A histidine sits at the heart of this site on a BrnT family toxin from Alphaproteobacteria, just where a loop turns into a strand. Its ring can offer a binder both hydrogen bonds and a flat surface to lean on.

Target sequence: MEFEWDEAKDRANRAKHGIGFEEAARVFLAAHVTVAARPGPDGEARWKVLGPLKRGMIAAVIHTDRQGRIRIISARPAKRRERRIYYGTDSPGQT

The starting binder is an antibody Fv: VH: QVQLQESGPGLVKPSETLSLTCTVSGFSVSDYLLHWVRQAPGKGLEWLGVIYYEGRTKYNTPFTSRLTISVDTSKNQFSLKLSSVTAADTAVYYCARSLGRYSGHWGQGTLVTVSS VL: EIVLTQSPDFQSVTPKEKVTITCRASQSLNLNLHWYQQKPDQSPKLLIKHISTLESGIPSRFSGSGSGTDFTLTINSLEAEDAATYYCQQSIRAPYTFGQGTKLEIK

All structures and binding effects here come from computer modelling, and none has been measured. HC and LC mark the antibody's heavy and light chains, each numbered sequentially, and residues without these labels belong to the target. Every round makes replacements in the incumbent, the best design so far, and is judged against it.

Q: What happens with HC L99D + LC I92Y, in CDR-H3 and CDR-L3?

A: The pair is expected to hurt badly, so the starting design stays. HC L99 lies against target I70 and hydrogen-bonds through its backbone to H32, while LC I92 touches V33. The variant cannot be placed reliably on the target, leaving no contacts to show whether the new charge or the larger ring is responsible.

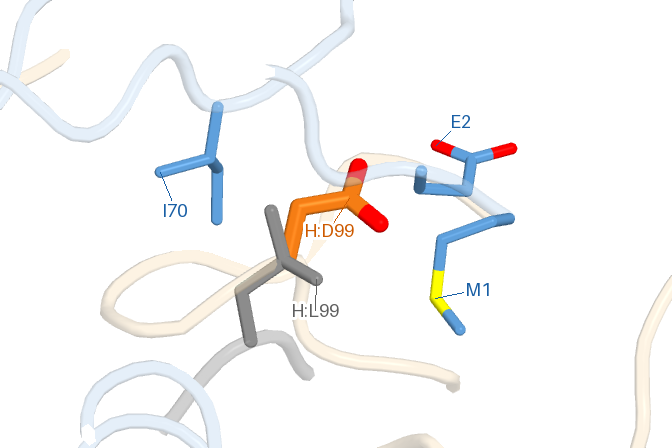
HC L99D near target M1, E2 and I70, with the old side chain gray, the new one orange and target residues blue. Dashes in these pictures mark polar contacts in a single prediction; the text counts only contacts that most of the models share.

Q: How does LC N30Y, in CDR-L1, fare?

A: It is expected to help and is carried forward. The asparagine touched only target V35, whereas tyrosine also reaches I85. Nearby, LC L31 gains a backbone-to-backbone hydrogen bond with T34, and LC N32 gains contact with V33. The ring probably bridges two hydrophobic side chains and settles the loop against the target strand.

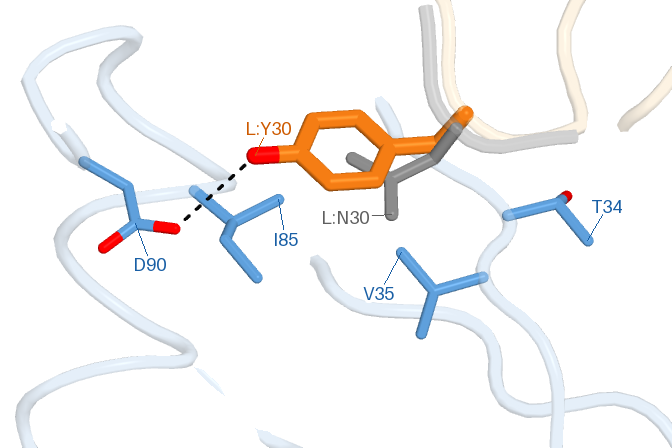
LC N30Y with target T34, V35, I85 and D90.

Q: What does HC G100H do in CDR-H3?

A: This replacement is expected to hurt and is dropped. Glycine's backbone hydrogen bond to target H32 gives way to histidine packing against F28, H63 and I70, while HC R101 picks up contacts with H32. These gains do not explain the setback.

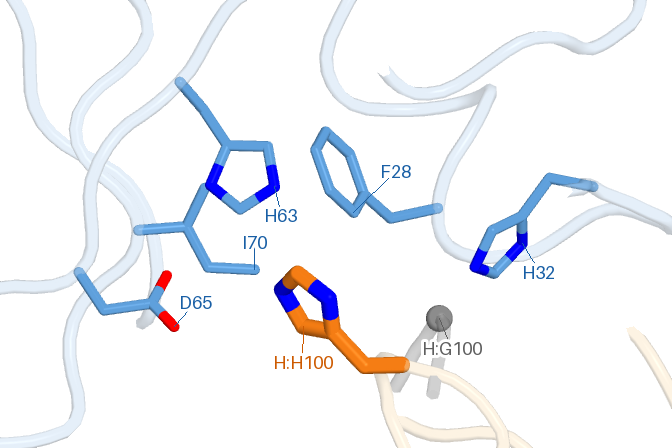
HC G100H among target F28, H32, H63 and I70.

Q: And if its neighbour changes too, in HC G100H + HC R101N?

A: Together they are expected to help, and both join the incumbent. The histidine again meets target F28, H63 and I70, now with a hydrogen bond to H63. HC R101's salt bridge with D65 is lost, but asparagine rests against H32 and bonds to its side chain and backbone. Since the histidine alone was unfavourable, it seems to need a smaller or uncharged neighbour.

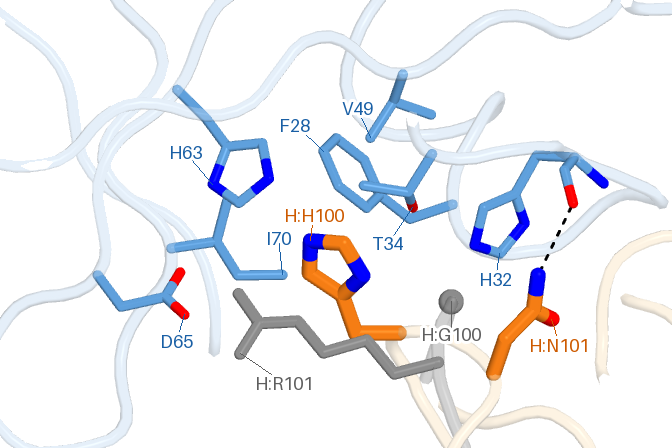
HC G100H + HC R101N with target F28, H32, H63, D65 and I70.

Q: What comes of LC L31I + LC Y96H, in CDR-L1 and CDR-L3?

A: The combination is expected to hurt and is set aside. Isoleucine keeps target T34 and V35 and trades A36 for W47, but loses leucine's backbone bond to T34. LC Y96 only grazed A31, and its replacement finds no lasting partner. Branching close to the backbone may disturb the pairing with T34, though either replacement could be at fault.

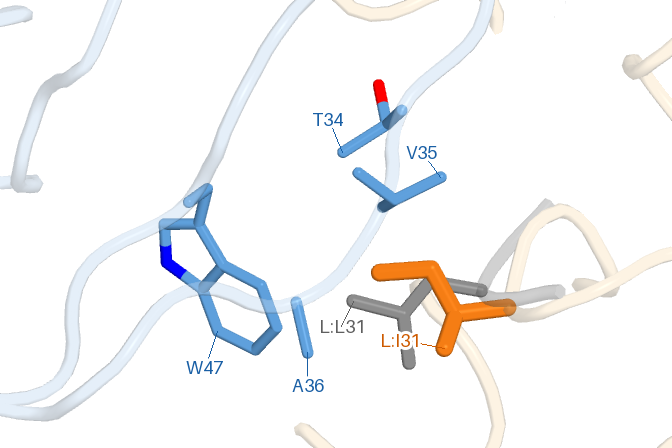
LC L31I beside target T34, V35, A36 and W47.

Q: How about HC Y32K + HC Y52F, in CDR-H1 and CDR-H2?

A: Little change is expected, and the incumbent stands. Lysine forms a salt bridge with target E2 in place of tyrosine's packing and hydrogen bond, and LC Y30 loses a bond to D90. Phenylalanine covers A30 and A31 just as HC Y52 did, suggesting that this hydroxyl is dispensable.

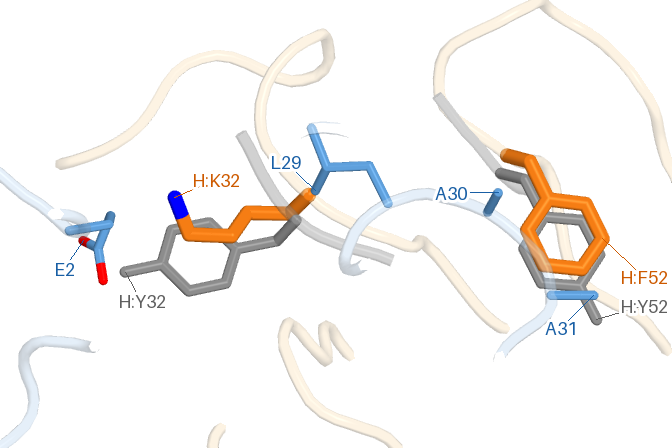
HC Y32K + HC Y52F with target E2, L29, A30 and A31.

Q: What follows from HC Y52M in CDR-H2 + LC N32R in CDR-L1?

A: They are expected to hurt severely and are discarded. In the incumbent, HC Y52 covers target A30 and A31, while LC N32 fits against V33 and T34 and bonds to the T34 backbone. No dependable arrangement emerges for the variant. Arginine may be too long for that spot, but the missing aromatic ring could matter too.

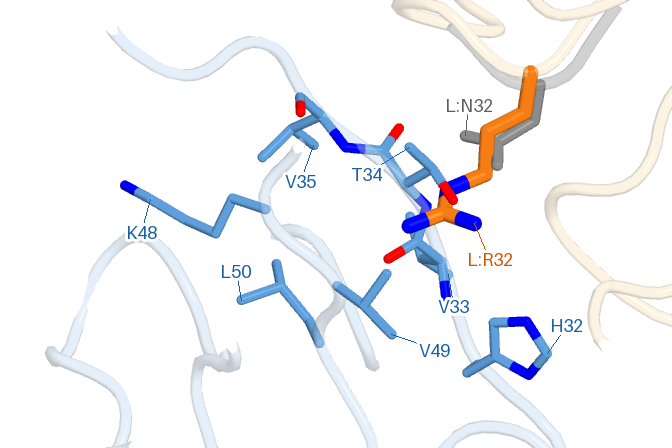
LC N32R laid onto the earlier design's pose, near target V33, T34 and V35.

Q: Where does HC L33Y + HC H100F, in CDR-H1 and CDR-H3, lead?

A: This pair is expected to hurt greatly, so neither is kept. Tyrosine retains leucine's contact with target L29 and adds packing and hydrogen bonds at A30 and H32. Phenylalanine adds H32 and V49 to histidine's contacts but cannot bond to H63, and HC N101 loses a bond to H32. Two larger rings may crowd H32, a reminder that more contact need not mean a better fit.

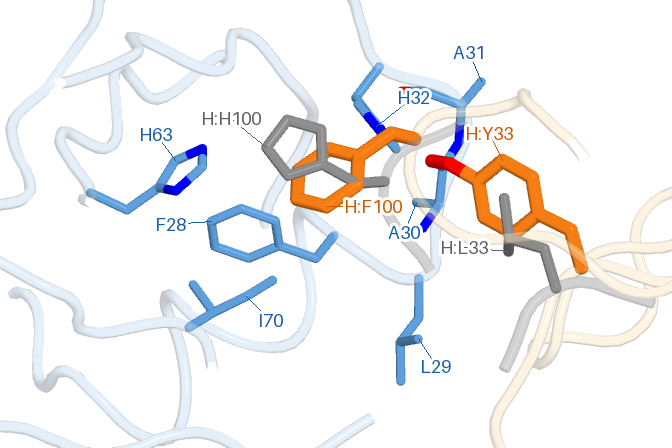
HC L33Y + HC H100F around target F28, L29, A30, H32 and H63.

Q: What is the effect of HC Y53E + LC H50Q, in CDR-H2 and CDR-L2?

A: It is expected to be about neutral, leaving the incumbent in place. Glutamate preserves tyrosine's contacts with target R26 and L29, including the backbone bond to L29, and adds a salt bridge to R26. Glutamine only brushes T34 and W47, where histidine sat against T34, and HC L99 loses L29. Gains and losses may cancel.

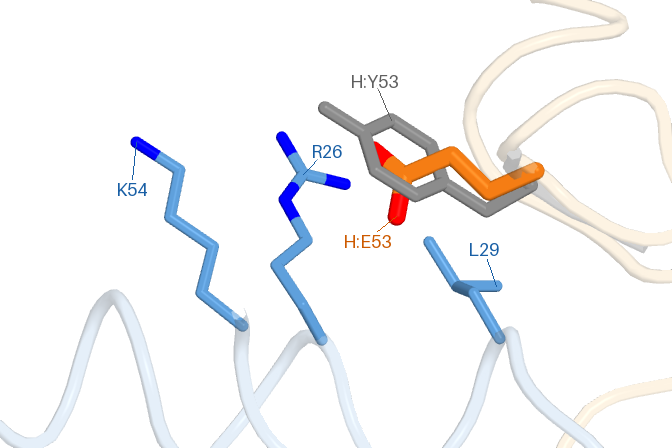
HC Y53E with target R26, L29 and K54.

Q: What about HC N101S, in CDR-H3?

A: Serine is expected to make no real difference and is not adopted. It keeps a hydrogen bond to target H32 while giving up asparagine's packing and its bond to the H32 backbone. A small polar side chain appears sufficient here.

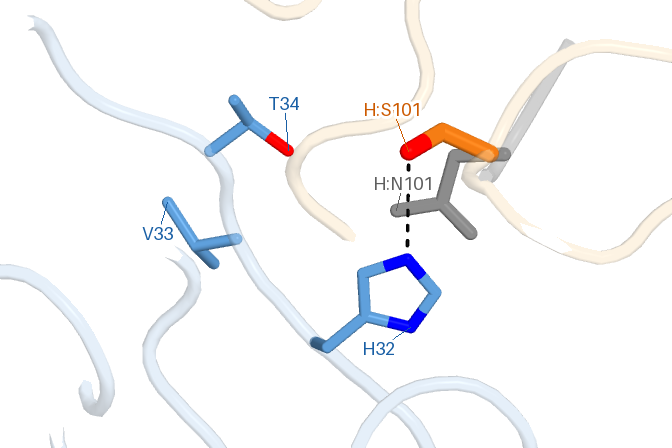
HC N101S beside target H32, V33 and T34.

Q: How does the design respond to LC N32E + LC R93L, in CDR-L1 and CDR-L3?

A: These are expected to hurt a great deal, and the incumbent remains. Glutamate keeps the bond to the target T34 backbone and adds one to its side chain, but leaves V33. Leucine loses arginine's bond to the Y86 backbone and scarcely reaches T89, while the LC Y30 bond to D90 disappears. Both replacements make the binder more negative, which may be unwelcome near D90.

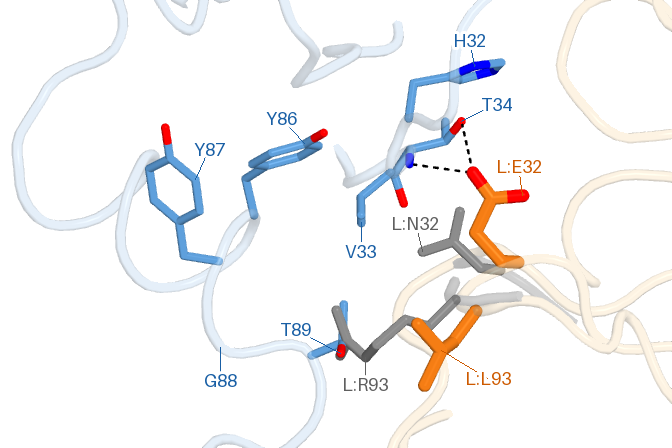
LC N32E + LC R93L with target V33, T34, Y86 and T89.

Q: What if CDR-H3 takes HC H100L?

A: The expected result is a tie, so histidine stays. Leucine still nestles against target F28 and I70 but has no contact with H63. This suggests that filling the hydrophobic patch can serve about as well without the hydrogen bond.

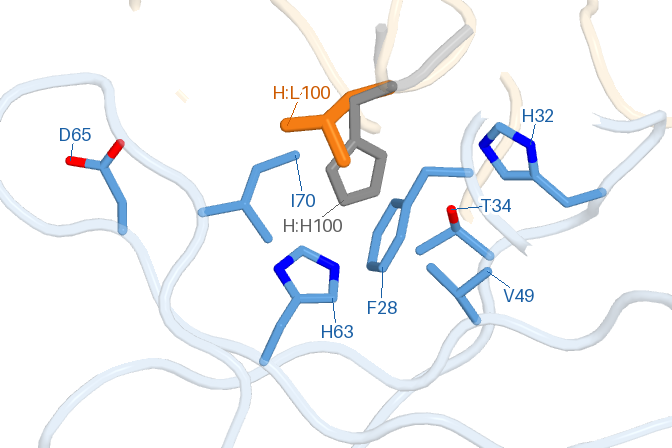
HC H100L among target F28, V49, H63 and I70.

Q: What do HC N101Y + LC N32Y bring to CDR-H3 and CDR-L1?

A: They are expected to hurt heavily and are rejected. The two asparagines bond to the target backbone at H32 and T34, and with tyrosines the modelled complex becomes uncertain. Positions so close to the backbone probably have little room for rings, although the two effects cannot be separated.

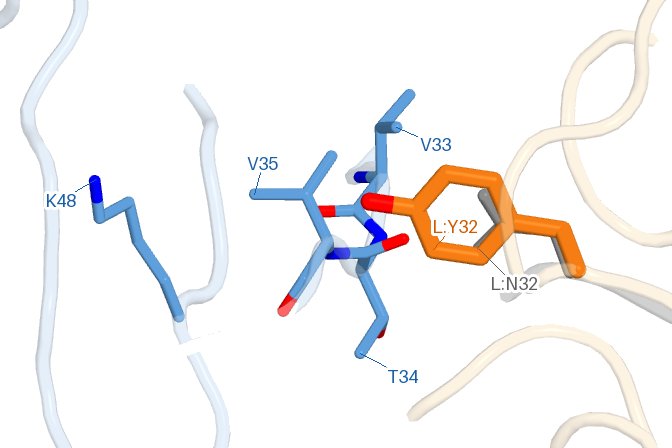
LC N32Y laid onto the earlier design's pose, near target V33, T34, V35 and K48.

Q: How does LC L31P play out in CDR-L1?

A: Proline is expected to hurt, so leucine is retained. Packing shifts from target A36 to W47, and the backbone bond to T34 vanishes. HC N101 also loses its bonds to H32, and new contacts elsewhere do not compensate. Proline has no backbone NH to donate, and the isoleucine variant lost the same T34 bond, so that pairing probably matters.

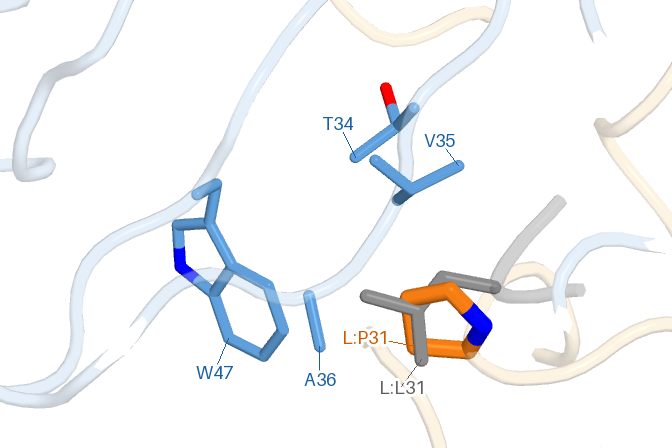
LC L31P beside target T34, V35, A36 and W47.

Q: What results from HC Y52A + LC R93F, in CDR-H2 and CDR-L3?

A: The pair is expected to hurt sharply and goes no further. Alanine leaves target A30 and A31 and only skims L29, while HC Y53 loses its backbone bond to L29. Phenylalanine exchanges arginine's bond to Y86 for packing against T89 and D90, and LC Y30 no longer bonds to D90. Both flanks of the interface seem to loosen at once.

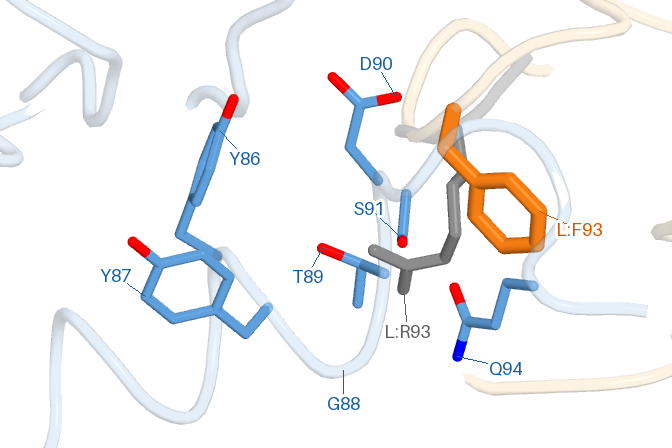
LC R93F near target Y86, T89 and D90.

Q: And LC N32D + LC I92L, in CDR-L1 and CDR-L3?

A: They are expected to hurt, and neither is carried forward. Leucine touches target V33 as isoleucine did. Aspartate, like glutamate earlier, bonds to both the backbone and side chain of T34 but loses V33. That recurring loss hints that neutral asparagine suits the position better, though it is never replaced alone.

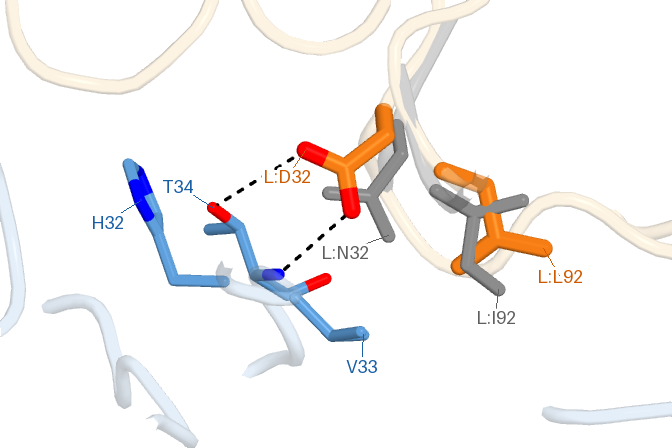
LC N32D + LC I92L with target H32, V33 and T34.

Q: What happens to CDR-H3 with HC L99D + HC N101T?

A: They are expected neither to help nor to hurt appreciably, and the incumbent holds. Aspartate gives up leucine's packing against target E2, F3, L29 and I70 for a faint touch on M1. Threonine stays against H32 without hydrogen bonds. HC Y32 moves from E2 to M1, and HC D31 also bonds to M1, which may offset the losses. Aspartate at HC 99 is thus tolerable in this setting and cannot simply be blamed for the first round.

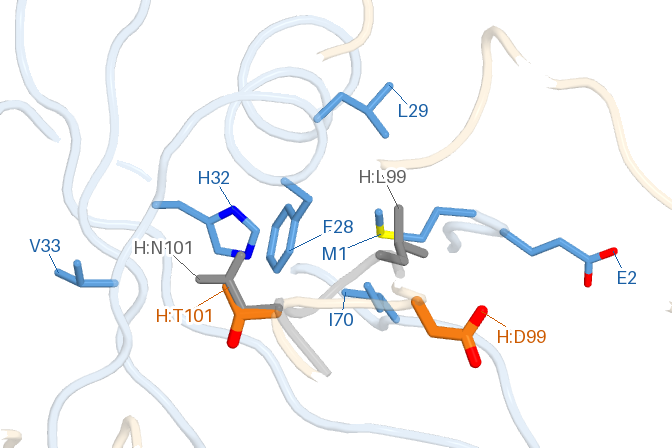
HC L99D + HC N101T with target M1, E2, L29, H32 and I70.

The best design overall carries LC N30Y + HC G100H + HC R101N. It is predicted to bind far better than the start, with a confidently modelled interface.

Final sequence: VH: QVQLQESGPGLVKPSETLSLTCTVSGFSVSDYLLHWVRQAPGKGLEWLGVIYYEGRTKYNTPFTSRLTISVDTSKNQFSLKLSSVTAADTAVYYCARSLHNYSGHWGQGTLVTVSS VL: EIVLTQSPDFQSVTPKEKVTITCRASQSLYLNLHWYQQKPDQSPKLLIKHISTLESGIPSRFSGSGSGTDFTLTINSLEAEDAATYYCQQSIRAPYTFGQGTKLEIK

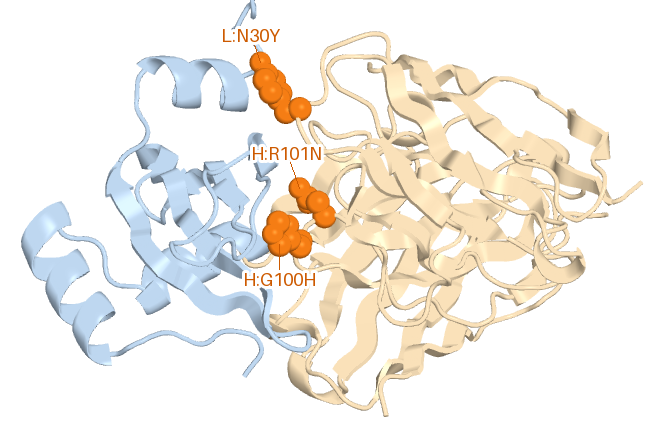
The whole final complex, with the target pale blue, the binder pale orange and the side chains of LC N30Y + HC G100H + HC R101N as orange spheres.

The predictions favor a binder that follows the target backbone from L29 to T34 and covers the hydrophobic patches alongside it. In CDR-L1, that means tyrosine at LC 30 across V35 and I85, leucine at LC 31 with its backbone paired to T34, and apparently a compact, neutral asparagine at LC 32. In CDR-H3, it means histidine or leucine at HC 100 against F28 and I70, together with a small polar residue such as asparagine or serine at HC 101 beside H32.

Evidence for the flanks comes from paired replacements and is less certain. It favors an aromatic ring at HC 52 over A30 and A31, isoleucine at LC 92 on V33, and arginine at LC 93 reaching the Y86 backbone, while HC 32, HC 53 and HC 99 look more permissive. The predictions argue against proline at LC 31, charge or bulk at LC 32, arginine next to HC H100, and several large rings around target H32.